Designing a nanobody against a HypC/HupF chaperone

The target is a Thermoprotei hydrogenase assembly chaperone of the HypC/HupF family, possibly just one domain of it. The binder is a 122-residue nanobody.

Target sequence: MGVPGRVVKILEEGLALVDFGGIQREVDVSFIPDVKPGDYVVVHAGVAVSRLDPQAAEEALQAWRRLLDEMDRLIEERLSEVESSARS

Starting nanobody: QVQLVESGGGLVQAGGSLRLSCAASGLTSSISVMGWFRQAPGKEREFVAAISRLGSTLYADSVKGRFTISRDNSKNTQYLQMNSLKPEDTAVYYCAAQRKGRGFFNRPDLYWGQGTQVTVSS

A model of the two together, with the target as the first chain:
Amino acid sequence: MGVPGRVVKILEEGLALVDFGGIQREVDVSFIPDVKPGDYVVVHAGVAVSRLDPQAAEEALQAWRRLLDEMDRLIEERLSEVESSARS
Amino acid sequence: QVQLVESGGGLVQAGGSLRLSCAASGLTSSISVMGWFRQAPGKEREFVAAISRLGSTLYADSVKGRFTISRDNSKNTQYLQMNSLKPEDTAVYYCAAQRKGRGFFNRPDLYWGQGTQVTVSS
Repeated sequence: MGVPGRVVKILEEGLALVDFGGIQREVDVSFIPDVKPGDYVVVHAGVAVSRLDPQAAEEALQAWRRLLDEMDRLIEERLSEVESSARS
Repeated sequence: QVQLVESGGGLVQAGGSLRLSCAASGLTSSISVMGWFRQAPGKEREFVAAISRLGSTLYADSVKGRFTISRDNSKNTQYLQMNSLKPEDTAVYYCAAQRKGRGFFNRPDLYWGQGTQVTVSS
């Protein structure tokens, strides 16, 4: 399964720093033509396997962000329930 | 321009091993990714394995754990070690190389070798 990310900078020929919604990792971009900062890529096992057009990439990242936000909301609700059920 | 020459194909019994080699010559500094595709009679040509100049590898699911790709950048040569061969691995194996500035998965932009036959008998 591939994960979308945005190229932050080129570290050396064939190697880039890629942002996955706040987490940055080194990625081999050798398979993709002319990768530049700002490009969006799909990454599998540390290797960029395709480039995404900006609109498709933004939709994928927004879906990912909504998932993370919903998980944060559910965690916060669980903590609030625990606090409210405690007796003094 | 780049020329690719494969070697190491042949006839082997099931369960056996073969090692394919592909040597690149010409303007080899333009090559970033090398790999292998194969084509069995009546089937579409399929990806087998690839390796980047940085050493990152990709494998088709059908060969993971059995095949290992490697490269020697100083010799502009890549190798495919094929272990635990099955009759289903029978195909013509084609060496492929990616030019700088082109995508590996855009097949018309690859350099291709002439192919080497691998036959696995039961």

Numbering runs sequentially along each chain and follows no antibody scheme. The target's site combines strand residues, including Leu15, Asp28, Val47 and Val49, with loop residues, including Glu13, Gly14 and Ser30 to Pro33. The nanobody meets it through its three binding loops, CDR1 to CDR3.

All structures and outcomes here are computed, and none has been tested by experiment. Each step mutates the nanobody and is compared with the current lead, the best design up to that point.

Step 1. Problem: If lysine 100 to arginine and glycine 103 to glutamine were made in CDR3, would the nanobody lose grip? Solution: Yes, its predicted grip loosens, so the starting design stays. The old residues only graze the target, whereas Arg100 forms a salt bridge with its Glu13 and Gln103 rests against its Pro33. However, the nanobody's Gln98 loses its hydrogen bond to the target's Ser30 backbone, which may outweigh those gains.

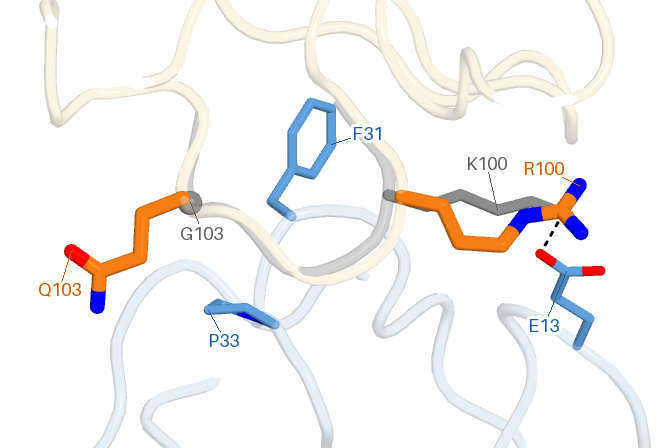
Lysine 100 to arginine and glycine 103 to glutamine, with old side chains gray, new ones orange, and target Glu13, Phe31 and Pro33 blue. The close-ups each come from a single predicted structure, whose polar contacts are dashed; the text follows the consensus of the predictions, so the two can differ.

Step 2. Problem: What happens to binding with serine 56 to arginine in CDR2? Solution: Predicted binding falls sharply, and the mutation is dropped. Ser56 sits against the target's Asp28 and hydrogen-bonds to it, while the variant cannot be placed reliably. Arginine complements aspartate in charge but is probably too long for this spot.

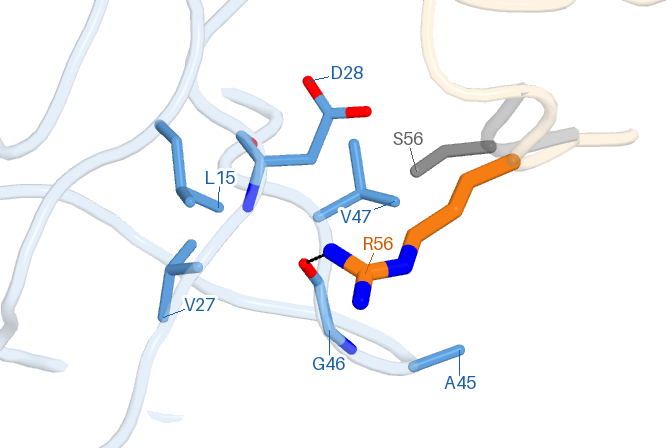
Serine 56 to arginine, with target Leu15, Asp28 and Val47.

Step 3. Problem: Do arginine 102 to lysine and phenylalanine 104 to tryptophan, both in CDR3, weaken binding? Solution: No, they are predicted to strengthen it, and both enter the current lead. Lys102 brushes the target's Pro33 as arginine did. Trp104 keeps the backbone-to-backbone hydrogen bond and side-chain contact with the target's Phe31, and the nanobody's Leu58 now reaches target Val49. The larger ring may cover Phe31 better, though neither mutation is isolated.

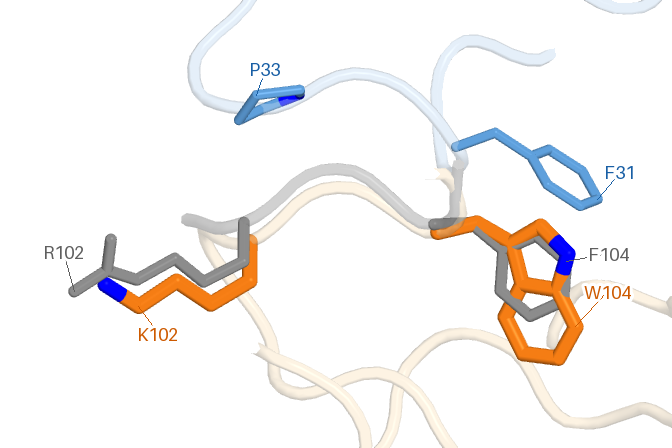
Phenylalanine 104 to tryptophan and arginine 102 to lysine, with target Phe31 and Pro33.

Step 4. Problem: If the current lead acquires leucine 58 to isoleucine in CDR2 and glycine 101 to arginine in CDR3, which way does binding move? Solution: Steeply downward, by prediction, so neither is kept. Leu58 lies against the target's Phe31, Val47 and Val49, and Gly101 skims its Pro33 and Asp34. The variant has no dependable docked position. Losing glycine's flexibility might distort CDR3, but either mutation could contribute.

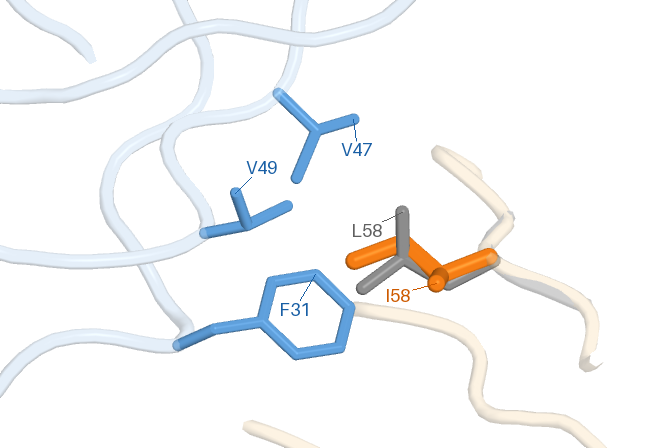
Leucine 58 to isoleucine, laid onto the earlier design's pose, with target Phe31, Val47 and Val49.

Step 5. Problem: Will serine 56 to leucine and lysine 100 to arginine let the nanobody engage more strongly? Solution: No, far less strongly in the model, and both are discarded. In the current lead, Ser56 hydrogen-bonds to target Asp28 and Lys100 forms a salt bridge with target Glu13. The variant's placement is uncertain. Since a design with Arg100 docks in step 1, suspicion falls on leucine, which cannot hydrogen-bond to the aspartate through its side chain.

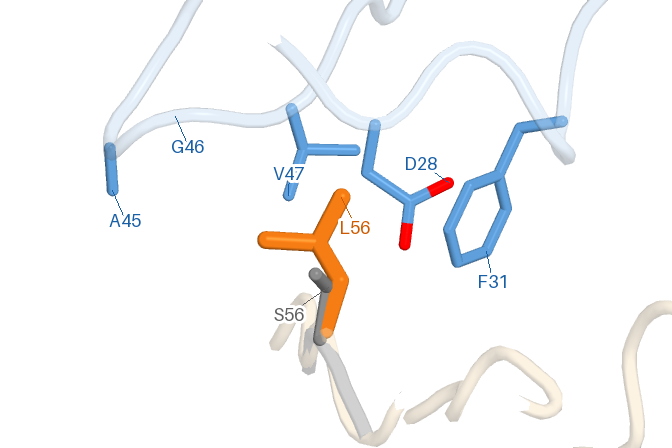
Serine 56 to leucine, laid onto the earlier design's pose, with target Asp28, Phe31 and Val47.

Step 6. Problem: With serine 32 to alanine in CDR1 and proline 108 to aspartate in CDR3, would the nanobody lose grip? Solution: No, its predicted grip tightens, and both are carried forward. Position 32 only grazes the target's Ser30 before and after, and position 108 makes no lasting contact in either form. The contacts do not explain the gain; an effect on loop shape is possible.

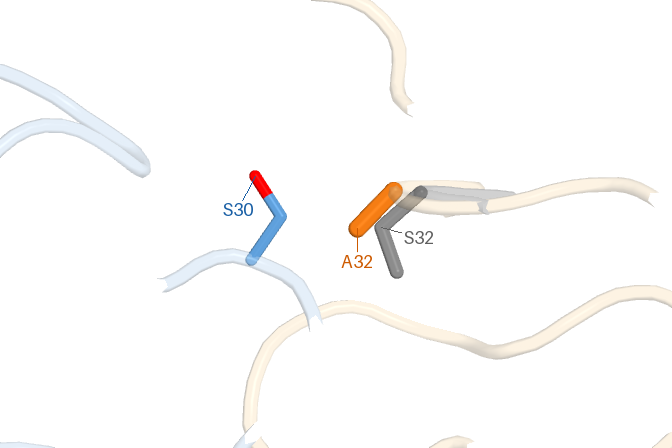
Serine 32 to alanine, with target Ser30.

Step 7. Problem: What happens to binding with glycine 103 to serine? Solution: It likely goes up, and Ser103 joins the current lead. Glycine lightly touches the target's Phe31 and Pro33, and serine also brushes its Ile32. Meanwhile, the nanobody's Ala50 loses contact with target Phe31, and its Leu54 with target Asp28. Serine may help by steadying CDR3 while adding little bulk.

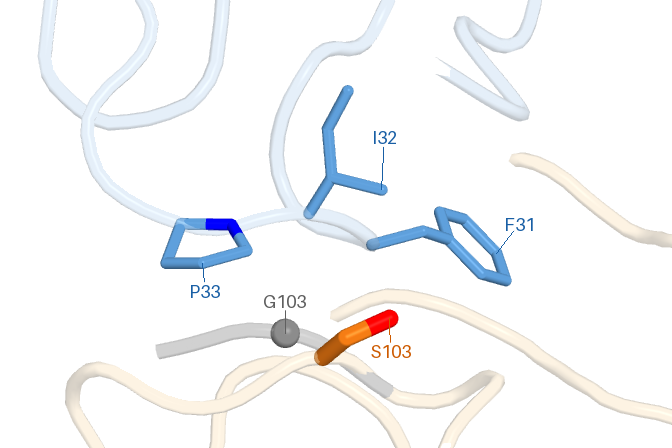
Glycine 103 to serine, with target Phe31, Ile32 and Pro33.

Step 8. Problem: Does phenylalanine 105 to tyrosine in CDR3 weaken binding? Solution: Yes, the predicted loss is large, and Phe105 stays. Both rings lie against the target's Phe31, Ile32 and Val49, and the contacts lost in step 7 return, so contacts alone do not explain it. Tyrosine's hydroxyl may be costly to bury in this hydrophobic patch.

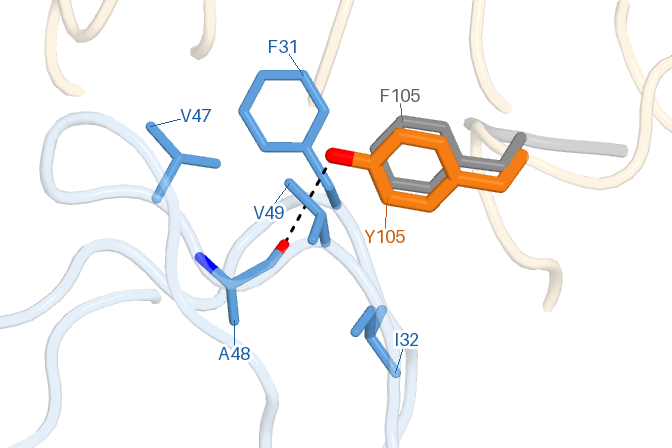
Phenylalanine 105 to tyrosine, with target Phe31, Ile32 and Val49.

Step 9. Problem: Suppose the current lead acquires leucine 58 to isoleucine and phenylalanine 105 to tryptophan. Which way does binding move? Solution: Downward, most likely, so both are set aside. Ile58 preserves leucine's contacts with target Phe31 and Val47. Trp105 hydrogen-bonds to the target's Val49 backbone but gives up phenylalanine's hydrophobic contacts. That looks like a poor trade, although isoleucine may share the blame.

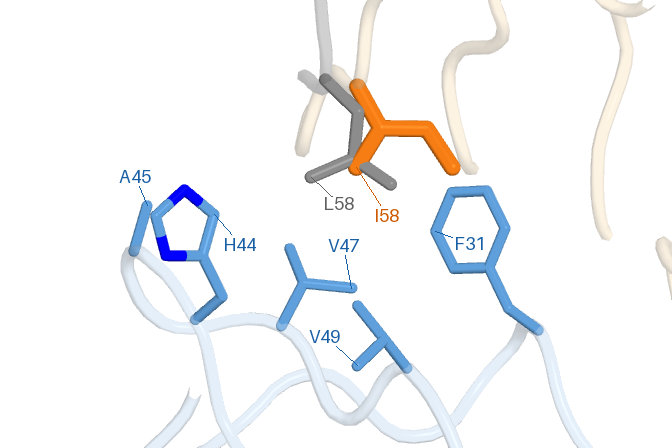
Leucine 58 to isoleucine, with target Phe31, Val47 and Val49.

Step 10. Problem: Will lysine 102 to serine and serine 103 to glycine give stronger engagement? Solution: No, predicted binding is weaker, and the current lead stands. Position 102 stops brushing target Phe31, and position 103 stops brushing target Ile32. Gains elsewhere, including a hydrogen bond from the nanobody's Arg53 to the target's Glu13 backbone, do not compensate. Undoing step 7 is a plausible cause.

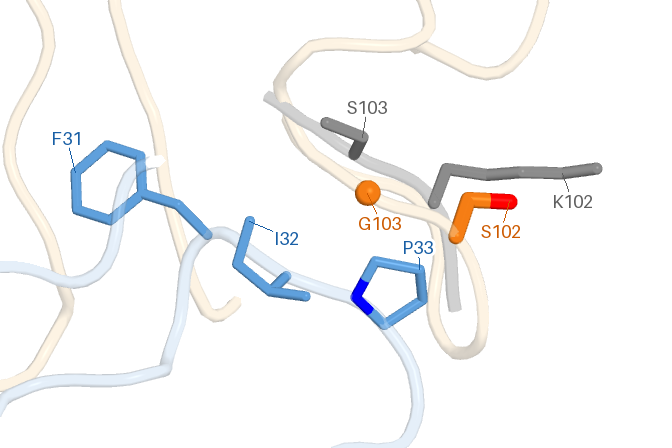
Serine 103 to glycine and lysine 102 to serine, with target Phe31, Ile32 and Pro33.

Step 11. Problem: If serine 52 to arginine were made in CDR2, would the nanobody lose grip? Solution: Yes, its predicted grip loosens greatly, so Ser52 remains. This serine hydrogen-bonds to the target's Asp28 and nestles against its Phe31. With arginine, no trustworthy complex emerges, probably because the long side chain has no room between them.

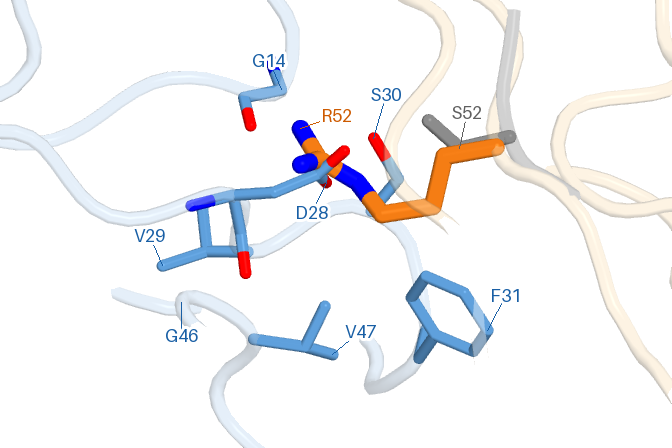
Serine 52 to arginine, laid onto the earlier design's pose, with target Asp28, Ser30 and Phe31.

Step 12. Problem: What happens to binding with lysine 102 to arginine and serine 103 to arginine? Solution: It is expected to drop steeply, and neither is adopted. Arg102 still touches the target only lightly, while Arg103 presses against its Pro33, which serine merely brushes. The nanobody's Phe105 loses its contacts with target Phe31, Ile32 and Val49. Bulk at 103 may pull the loop out of position, as Arg102 coexists with a seated Phe105 in the starting design.

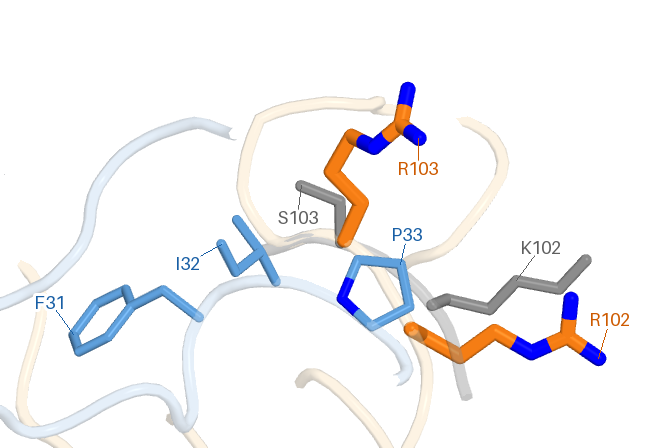
Serine 103 to arginine and lysine 102 to arginine, with target Phe31, Ile32 and Pro33.

Step 13. Problem: Do serine 52 to arginine and leucine 54 to valine, both in CDR2, weaken binding? Solution: Yes, severely in the prediction, and both are dropped. Ser52 normally bonds to target Asp28, and Leu54 covers target Gly14 and Leu15. The variant finds no convincing placement. Arg52 alone does the same in step 11, so little can be learned about valine.

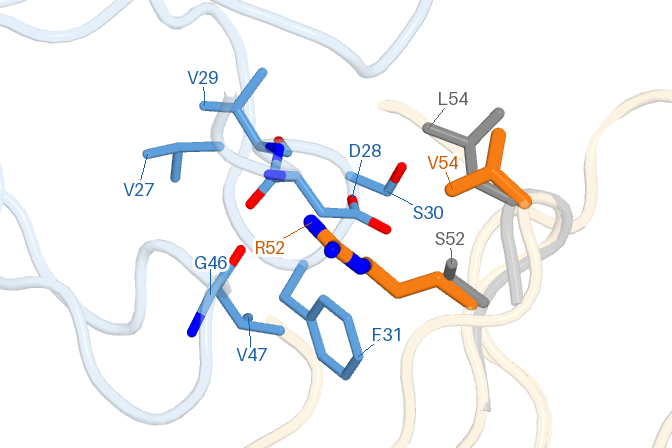
Serine 52 to arginine and leucine 54 to valine, laid onto the earlier design's pose, with target Asp28, Phe31 and Val47.

Step 14. Problem: If the current lead acquires serine 56 to glutamine and phenylalanine 105 to tryptophan, where does binding go? Solution: Far downward, most likely, leaving the current lead unchanged. Gln56 touches the target's Asp28 and Val47 but lacks serine's hydrogen bond to Asp28. Trp105 again swaps hydrophobic contacts for a bond to the target's Val49 backbone. The fall exceeds that of step 9, suggesting that the serine's bond matters.

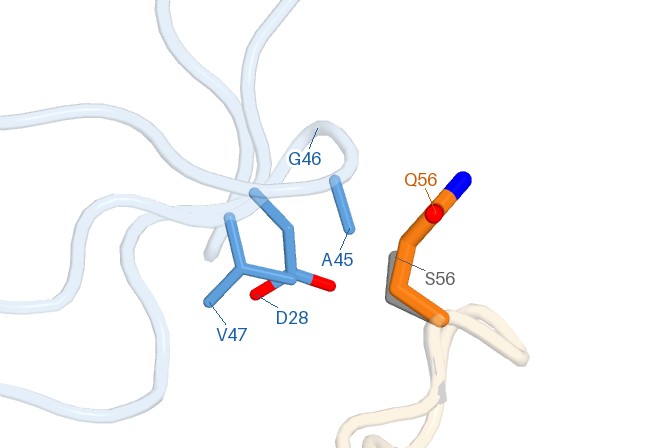
Serine 56 to glutamine, with target Asp28 and Val47.

Step 15. Problem: Will lysine 102 to glycine and phenylalanine 105 to leucine let the nanobody engage more strongly? Solution: No, modelled binding is much weaker, and the pair is not kept. Gly102 grazes only target Pro33, where lysine also reaches Phe31. Leu105 holds none of phenylalanine's contacts, and the nanobody's Trp104 loses its backbone bond to target Phe31. Leucine may be too small to anchor the loop.

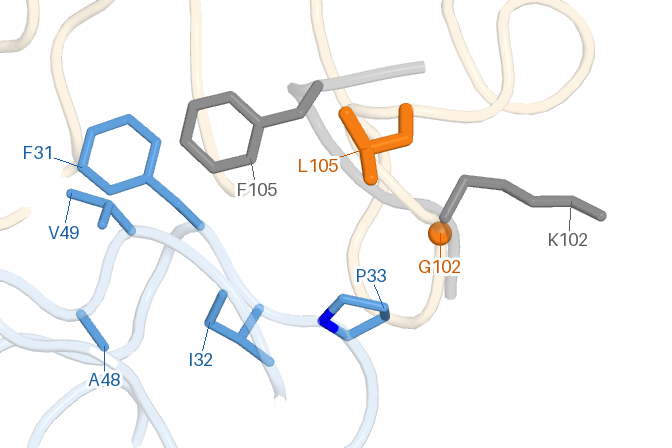
Phenylalanine 105 to leucine and lysine 102 to glycine, with target Phe31, Ile32, Pro33 and Val49.

Step 16. Problem: With lysine 102 to glycine alone, would the nanobody lose grip? Solution: No, its predicted grip stays about the same, and the current lead keeps lysine. Both residues just skim the target around Phe31 and Pro33. The side chain seems dispensable, which points to Leu105 as the main cause of the loss in step 15.

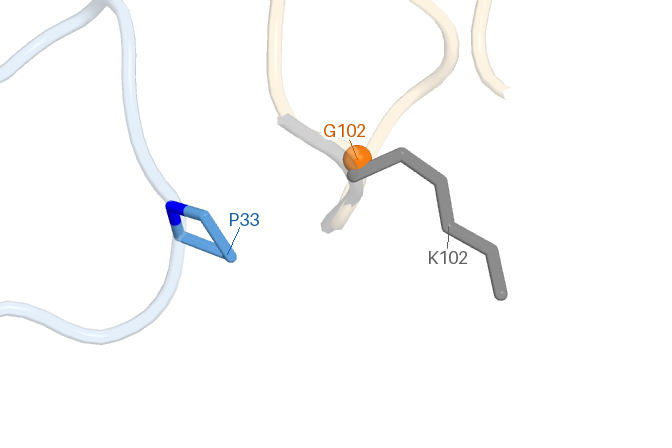
Lysine 102 to glycine, with target Pro33.

Step 17. Problem: What happens to binding with serine 52 to glycine and phenylalanine 105 to isoleucine? Solution: Predicted binding plunges, and neither is retained. The variant cannot be docked with confidence. Glycine removes the hydroxyl that bonds to target Asp28, and isoleucine replaces the ring that meets target Phe31, Ile32 and Val49. Either loss could be responsible.

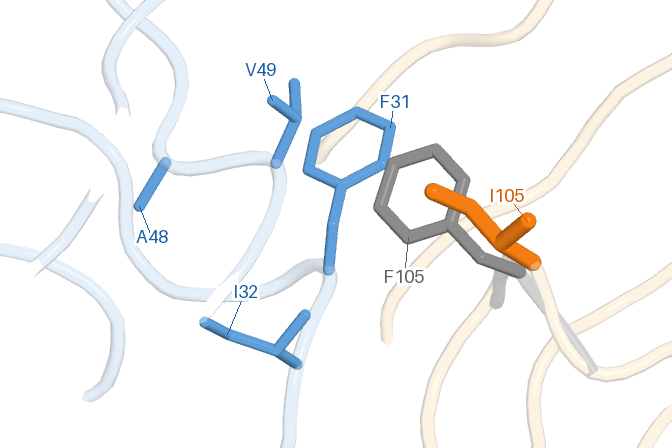
Phenylalanine 105 to isoleucine, laid onto the earlier design's pose, with target Phe31, Ile32 and Val49.

The best design overall comes from step 7 and carries serine 32 to alanine, arginine 102 to lysine, glycine 103 to serine, phenylalanine 104 to tryptophan and proline 108 to aspartate. It is predicted to bind far better than the start, with a confidently modelled interface.

Final nanobody: QVQLVESGGGLVQAGGSLRLSCAASGLTSSIAVMGWFRQAPGKEREFVAAISRLGSTLYADSVKGRFTISRDNSKNTQYLQMNSLKPEDTAVYYCAAQRKGKSWFNRDDLYWGQGTQVTVSS

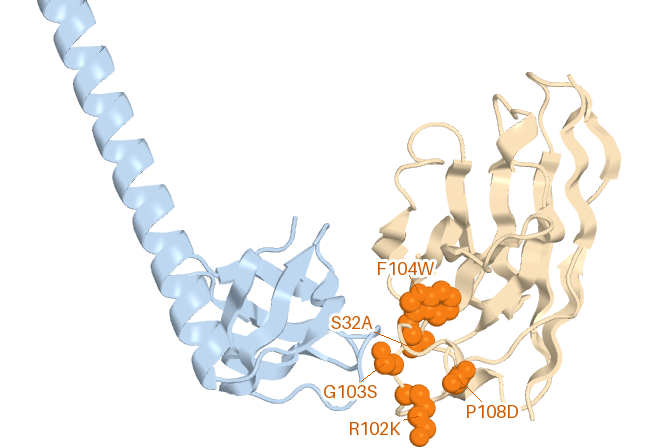
The whole final complex, with the target pale blue, the nanobody pale orange, and side chains that differ from the start as orange spheres.

The predictions favor a binder that surrounds the target's Phe31. The nanobody's Val33, Ser52, Leu58, Trp104 and Phe105 all contact it, and Gln98 and Trp104 hydrogen-bond to the target's backbone there. Position 104 suits an aromatic residue, while 105 does best with phenylalanine: variants with tyrosine, tryptophan, leucine or isoleucine all fare worse. The leucines at 54 and 58 supply hydrophobic contact with the target's Leu15 and Val47, respectively.

At the target's Asp28, the predictions favor small hydrogen-bond donors, Ser52 and Ser56. Position 103 also does best with serine, while 102 appears more tolerant. The changes to avoid are long side chains at 52, 56 or 103, even when their charge looks attractive, and new peripheral contacts that cost the central ones around Phe31.